A binder for this HPt domain-containing protein from Nautiliaceae faces a helical surface of mixed chemistry. Methionines and aromatic rings lie close to acidic and basic side chains, so a nanobody has to cover greasy patches without stranding charges away from water.

Target: MGIQDYLYNEFDSNIIEEFLMMLDIMEDNLDLTIERLYTNYDEAVNDLFRMFHNLKSATAYLKIDRIKNFAHFVEDVLDKAREKHDVKEDLIDWLFKVADQFHEWYGNIDRNEELAPLHPDIFKVPKL

Starting nanobody: EVQLVESGGGVVQPGGSLRLSCAASGFIDIFDIFSWVRQAPGKGPEWVSSIIPLGSFRLYADSVKGRFTISRDNSKNTLYLQMNSLRPEDTALYYCARDRGSKEPFDFDYSSQGTLVTVSS

Modelled complex:
Amino acid sequence: MGIQDYLYNEFDSNIIEEFLMMLDIMEDNLDLTIERLYTNYDEAVNDLFRMFHNLKSATAYLKIDRIKNFAHFVEDVLDKAREKHDVKEDLIDWLFKVADQFHEWYGNIDRNEELAPLHPDIFKVPKL
Amino acid sequence: EVQLVESGGGVVQPGGSLRLSCAASGFIDIFDIFSWVRQAPGKGPEWVSSIIPLGSFRLYADSVKGRFTISRDNSKNTLYLQMNSLRPEDTALYYCARDRGSKEPFDFDYSSQGTLVTVSS
Repeated sequence: MGIQDYLYNEFDSNIIEEFLMMLDIMEDNLDLTIERLYTNYDEAVNDLFRMFHNLKSATAYLKIDRIKNFAHFVEDVLDKAREKHDVKEDLIDWLFKVADQFHEWYGNIDRNEELAPLHPDIFKVPKL
Repeated sequence: EVQLVESGGGVVQPGGSLRLSCAASGFIDIFDIFSWVRQAPGKGPEWVSSIIPLGSFRLYADSVKGRFTISRDNSKNTLYLQMNSLRPEDTALYYCARDRGSKEPFDFDYSSQGTLVTVSS
């Protein structure tokens, strides 16, 4: 059963449409926000943290546990990264792997597919 | 520092409507998640509704779905709760709260003092 089939079976259409809008906005902006780490680290890292915090909160409500747990894990790394004030290449590299995972799941949801498995490289947390 | 000030409470008959407002001031981030919480006499706090700014994602407790609507005016830093088809069991102290931005969901760091809503004939 695809993710949209699950959502429409369990939730009202209004909440699903808002969730899909959240995903669209994140899809459009995630890579650009990661790139802003080079030019405005403090603002960009905080924006990234809050994006994943928002994603975690929405997917917790919708009981999409795989995305919720992923967002929580990314949020934990970003919380530590907010305590730093300069960009590290390891963090940037890792965040683009995070973005690749999100893009894959975005495509799965858009096509009403089951979510792809989490890439194990996500667990190779950058040194900060 | 953040300060939240709510208004709009009162006494209303069953089936009536009220609109609550919560003005936020201080260091407000456009990604801050805001919630309405209520506490009926002799009971613990009950989450009512939240608005997640990414995608303007609106969440409701089952007890209020279809009757209550949360909204936010970013230009005024004001949160609203439109309450329709009110029932006696909606009687409570209503307050707004900001998500702490911690790892824990629905963990609040600032809240307003509360405005009383009484639904009785």

All structures and outcomes here are computed: the verdicts describe the predicted quality of an interface, and no experiment supports them. Residues are numbered sequentially along each chain, not by an antibody convention. Every swap is in the binder, and each variant is compared with the incumbent, the best design so far.

## Lysine at 57, threonine at 102

F57K/S102T is inferior to the starting design by the score. The binder's F57 lies against target I15, E18, F19, M22, A58 and L62, a mostly hydrophobic patch, while its S102 makes a backbone hydrogen bond to target H53. The variant has no reliable pose, and this pairing cannot separate the two swaps.

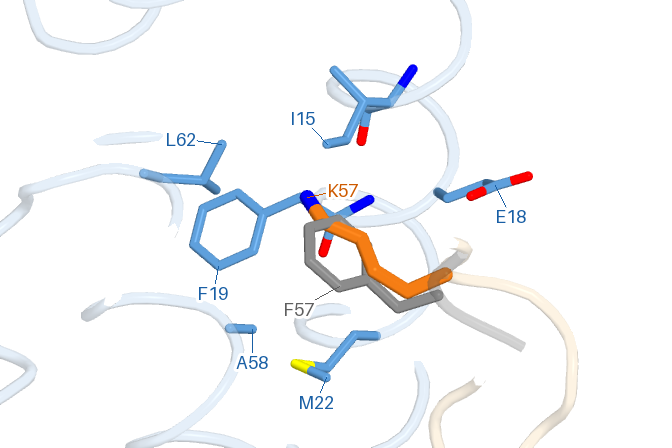
F57K laid onto the earlier design's pose, with the old side chain gray, the new one orange and target I15, E18, F19, M22, A58 and L62 blue. Only one of the repeated predictions is pictured each time, with dashes for its possible hydrogen bonds; some don't hold up in repeat predictions, and the text doesn't count them.

## Isoleucine at 31

F31I also scores as inferior. The original ring rests on target R50, but with isoleucine the binder cannot be placed confidently. A flat aromatic face may suit the arginine better than a branched aliphatic group does.

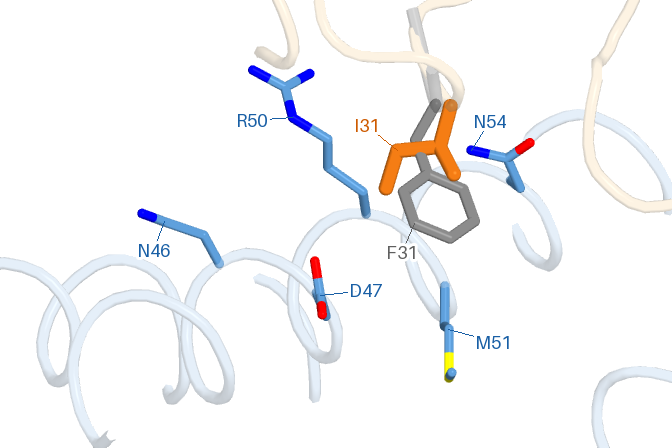
F31I beside target N46, D47, R50, M51 and N54.

## Lysine at 57 alone

By itself, F57K is inferior by the score, so it does harm without S102T. Again no dependable pose emerges. The likely cost is putting a charge where phenylalanine covered nonpolar side chains, and nearby target E18 apparently does not compensate.

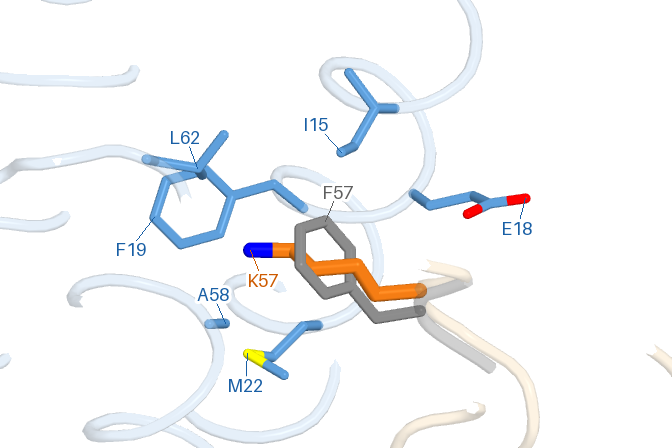
F57K laid onto the earlier pose, among target I15, E18, F19, M22, A58 and L62.

## Tyrosine at 31

F31Y is superior by the score and becomes the incumbent. Where phenylalanine leaned only on target R50, tyrosine also reaches D47 and M51 and makes a backbone hydrogen bond to target N54. Keeping the ring while adding a hydroxyl plausibly suits this partly polar surface.

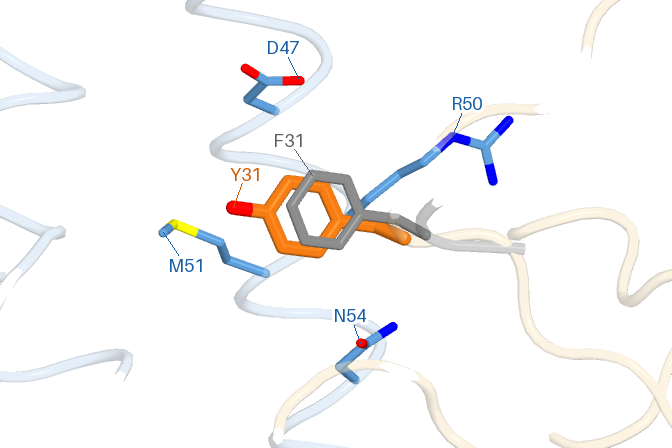
F31Y with target D47, R50, M51 and N54.

## Aspartate at 31

The score rates Y31D inferior, and tyrosine stays. Its contacts with target D47, R50, M51 and N54 give way to an uncertain pose. Aspartate might seem a natural partner for R50, but it gives up the ring and may be repelled by D47.

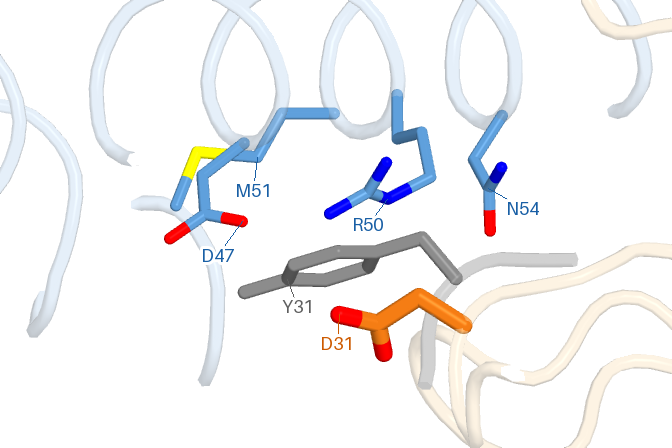
Y31D with target D47, R50, M51 and N54.

## Glutamate at 32

D32E is about level with the incumbent by the score and is not kept. Either acid forms a salt bridge with target R50, which suggests that the extra methylene matters little. A new contact between binder F106 and target S57 brings no clear benefit.

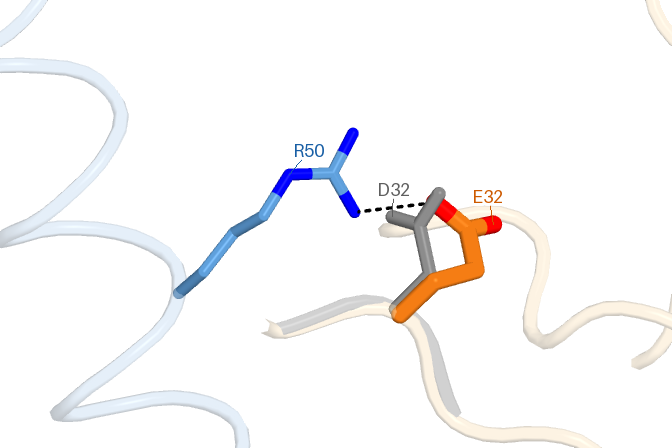
D32E next to target R50.

## Aspartate at 55

G55D comes out inferior by the score. The binder's glycine only grazes target E18, M21, M22 and I25, and the aspartate variant lacks a trustworthy pose. An acid is probably unwelcome between a glutamate and three hydrophobic residues, though lost backbone flexibility could also matter.

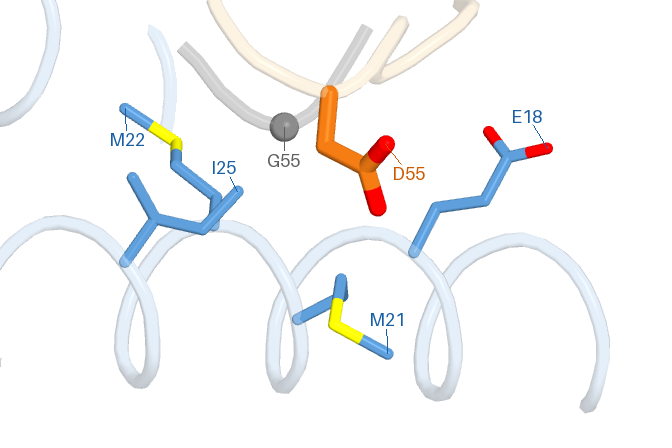
G55D near target E18, M21, M22 and I25.

## Valine at 52, tyrosine at 58

I52V/R58Y is far inferior by the score. In the incumbent, I52 sits against target N54, S57 and A58, and R58 holds target E18 through a salt bridge and a backbone hydrogen bond. The variant cannot be positioned with confidence. Valine offers less surface and tyrosine has no positive charge, so either could contribute.

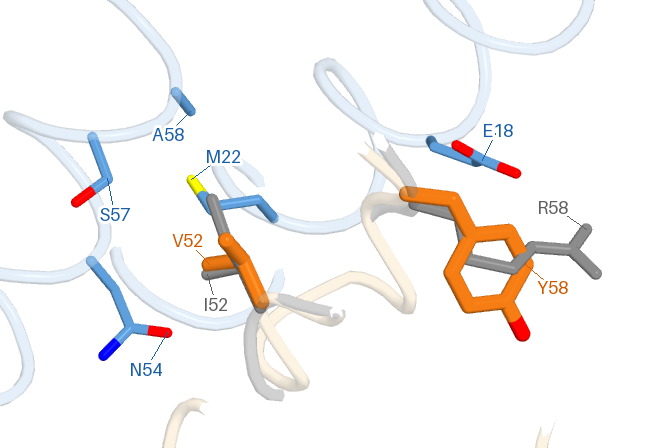
I52V/R58Y with target E18, M22, N54, S57 and A58.

## Histidine at 58, tryptophan at 59

By the score, R58H/L59W is inferior. Histidine touches target E18 and hydrogen bonds to it, but the salt bridge is gone. Tryptophan keeps leucine's contact with target Y61 and adds S57.

Elsewhere, binder K103 gains a salt bridge with target D76, while binder D29 loses a hydrogen bond to target N46 and binder I52 parts from target S57 and A58. The losses seem to outweigh the gains, though neither swap can be singled out.

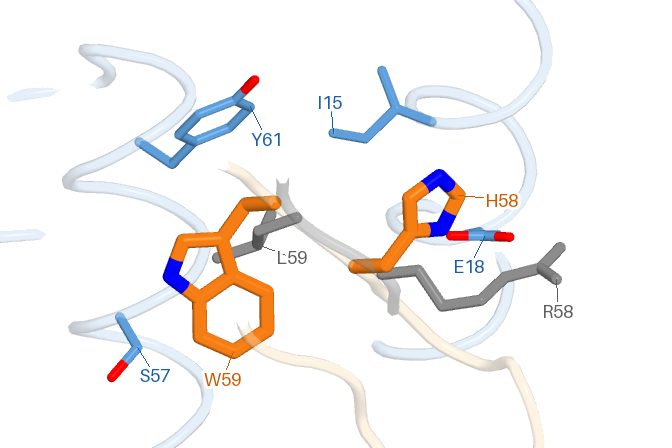
R58H/L59W with target I15, E18, S57 and Y61.

## Phenylalanine at 54, alanine at 55

L54F/G55A proves inferior by the score. Binder L54 nestles against target M22, I25, M26 and N54, with a backbone hydrogen bond to the last, whereas phenylalanine merely brushes I25. Binder A55 and I52 now meet target M22, but the hydrogen bond from binder D29 to target N46 disappears. Despite its size, the ring covers less of the target than leucine did.

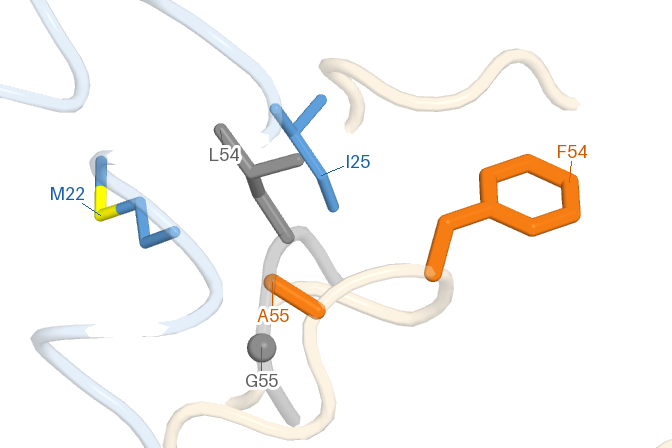
L54F/G55A beside target M22 and I25, with the old binder laid onto the new pose.

## Phenylalanine at 54 alone

L54F on its own is inferior by the score too. Leucine's fit around target M22 and I25 is replaced by no convincing pose. Both phenylalanine variants point toward a shape problem: a rigid ring may not fit where a smaller, branched side chain does.

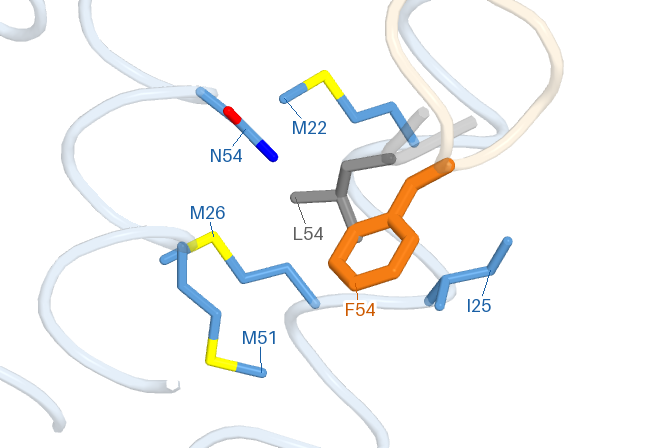
L54F among target M22, I25, M26, M51 and N54.

## Leucine at 57, serine at 104

F57L/E104S is far superior by the score, and both swaps join F31Y in the incumbent. Leucine retains the ring's contacts with target I15, E18, F19 and A58, dropping L62. Binder E104 only skims target H53 and K56, and serine skims K56 alone.

Nearby, binder R100 gains contact with target R50 and binder G101 gains a backbone hydrogen bond to target H53, while binder K103 loses its backbone bond to target K56. Leucine may fit the hydrophobic patch more comfortably, or serine may let its loop resettle; neither is tested alone.

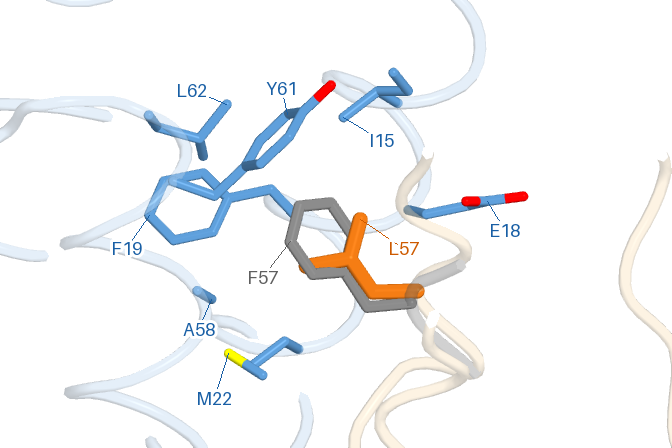
F57L among target I15, E18, F19, M22, A58, Y61 and L62.

## Threonine at 58

R58T is inferior by a wide margin on the score. Arginine's salt bridge and backbone hydrogen bond with target E18 give way to an unreliable pose. Every variant that replaces this arginine fares worse, and this one isolates the swap, suggesting that a long, positive side chain matters here.

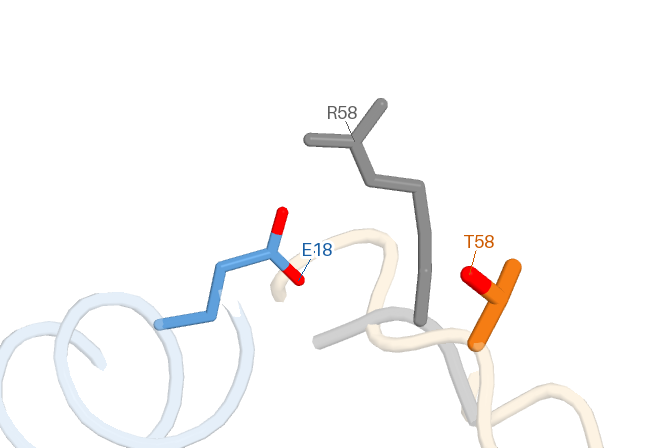
R58T opposite target E18.

## Threonine at 102 alone

S102T leaves the score essentially unchanged, so serine remains. Both residues make a backbone hydrogen bond to target K56, an interaction that plausibly has little use for an extra methyl group.

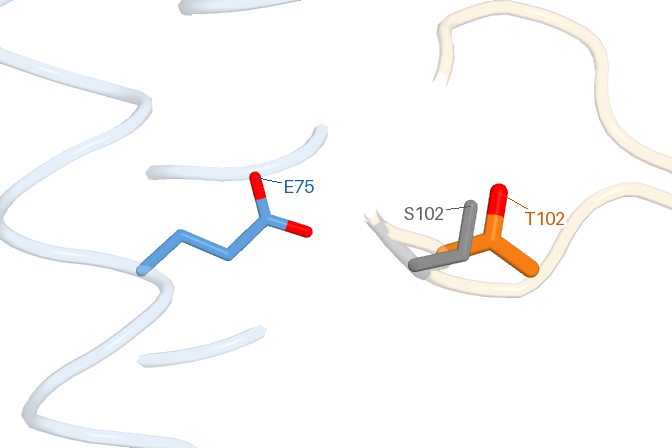
S102T near target E75.

## Isoleucine at 53

P53I is superior by the score and is carried forward. Proline touches target N54, while isoleucine has no consistent target contact. Binder L59 gains target I15, but binder L54 loses target M26 and N54, including its backbone hydrogen bond. These contacts do not explain the improvement; relief of proline's backbone constraint is one possibility.

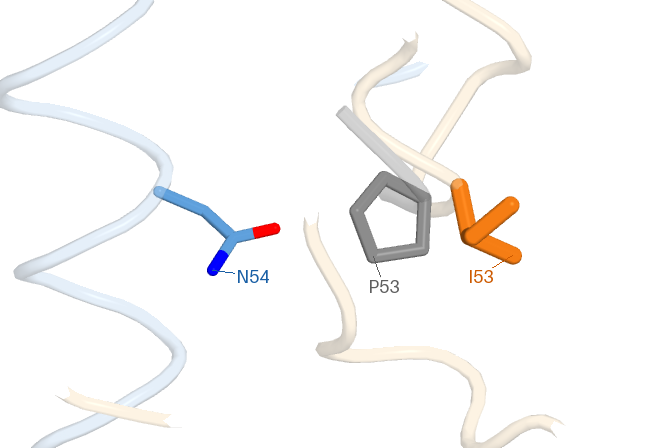
P53I near target N54.

## What this surface asks of a binder

The best design overall carries F31Y/P53I/F57L/E104S. It is far superior to the start by the score, with a confidently predicted interface.

Final nanobody: EVQLVESGGGVVQPGGSLRLSCAASGFIDIYDIFSWVRQAPGKGPEWVSSIIILGSLRLYADSVKGRFTISRDNSKNTLYLQMNSLRPEDTALYYCARDRGSKSPFDFDYSSQGTLVTVSS

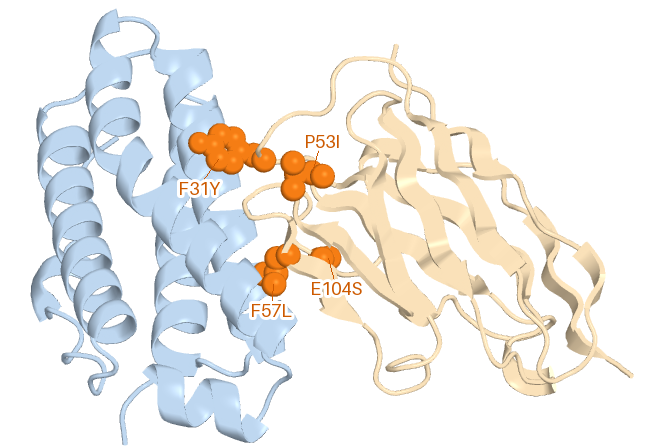
The final complex, with the target pale blue, the binder pale orange and side chains that differ from the start as orange spheres.

The predictions favor moderately sized aliphatic side chains over the target's hydrophobic surface: binder L54 on target M22 and I25, and binder L57 on target I15, F19 and A58. Binder I52 and L59 extend the packing toward target S57 and Y61. Around target R50 they favor an aromatic residue at binder position 31, preferably tyrosine, flanked by the salt-bridging acids D29 and D32. Target E18 is best served by binder R58, while binder D99 and K103 add polar links to target H53 and D79, respectively.

Within the binder, the predictions also favor isoleucine over proline at 53, and serine at 104 when paired with L57. They argue against lysine at 57, aspartate at 55, phenylalanine at 54, and giving up either the ring at 31 or the arginine at 58.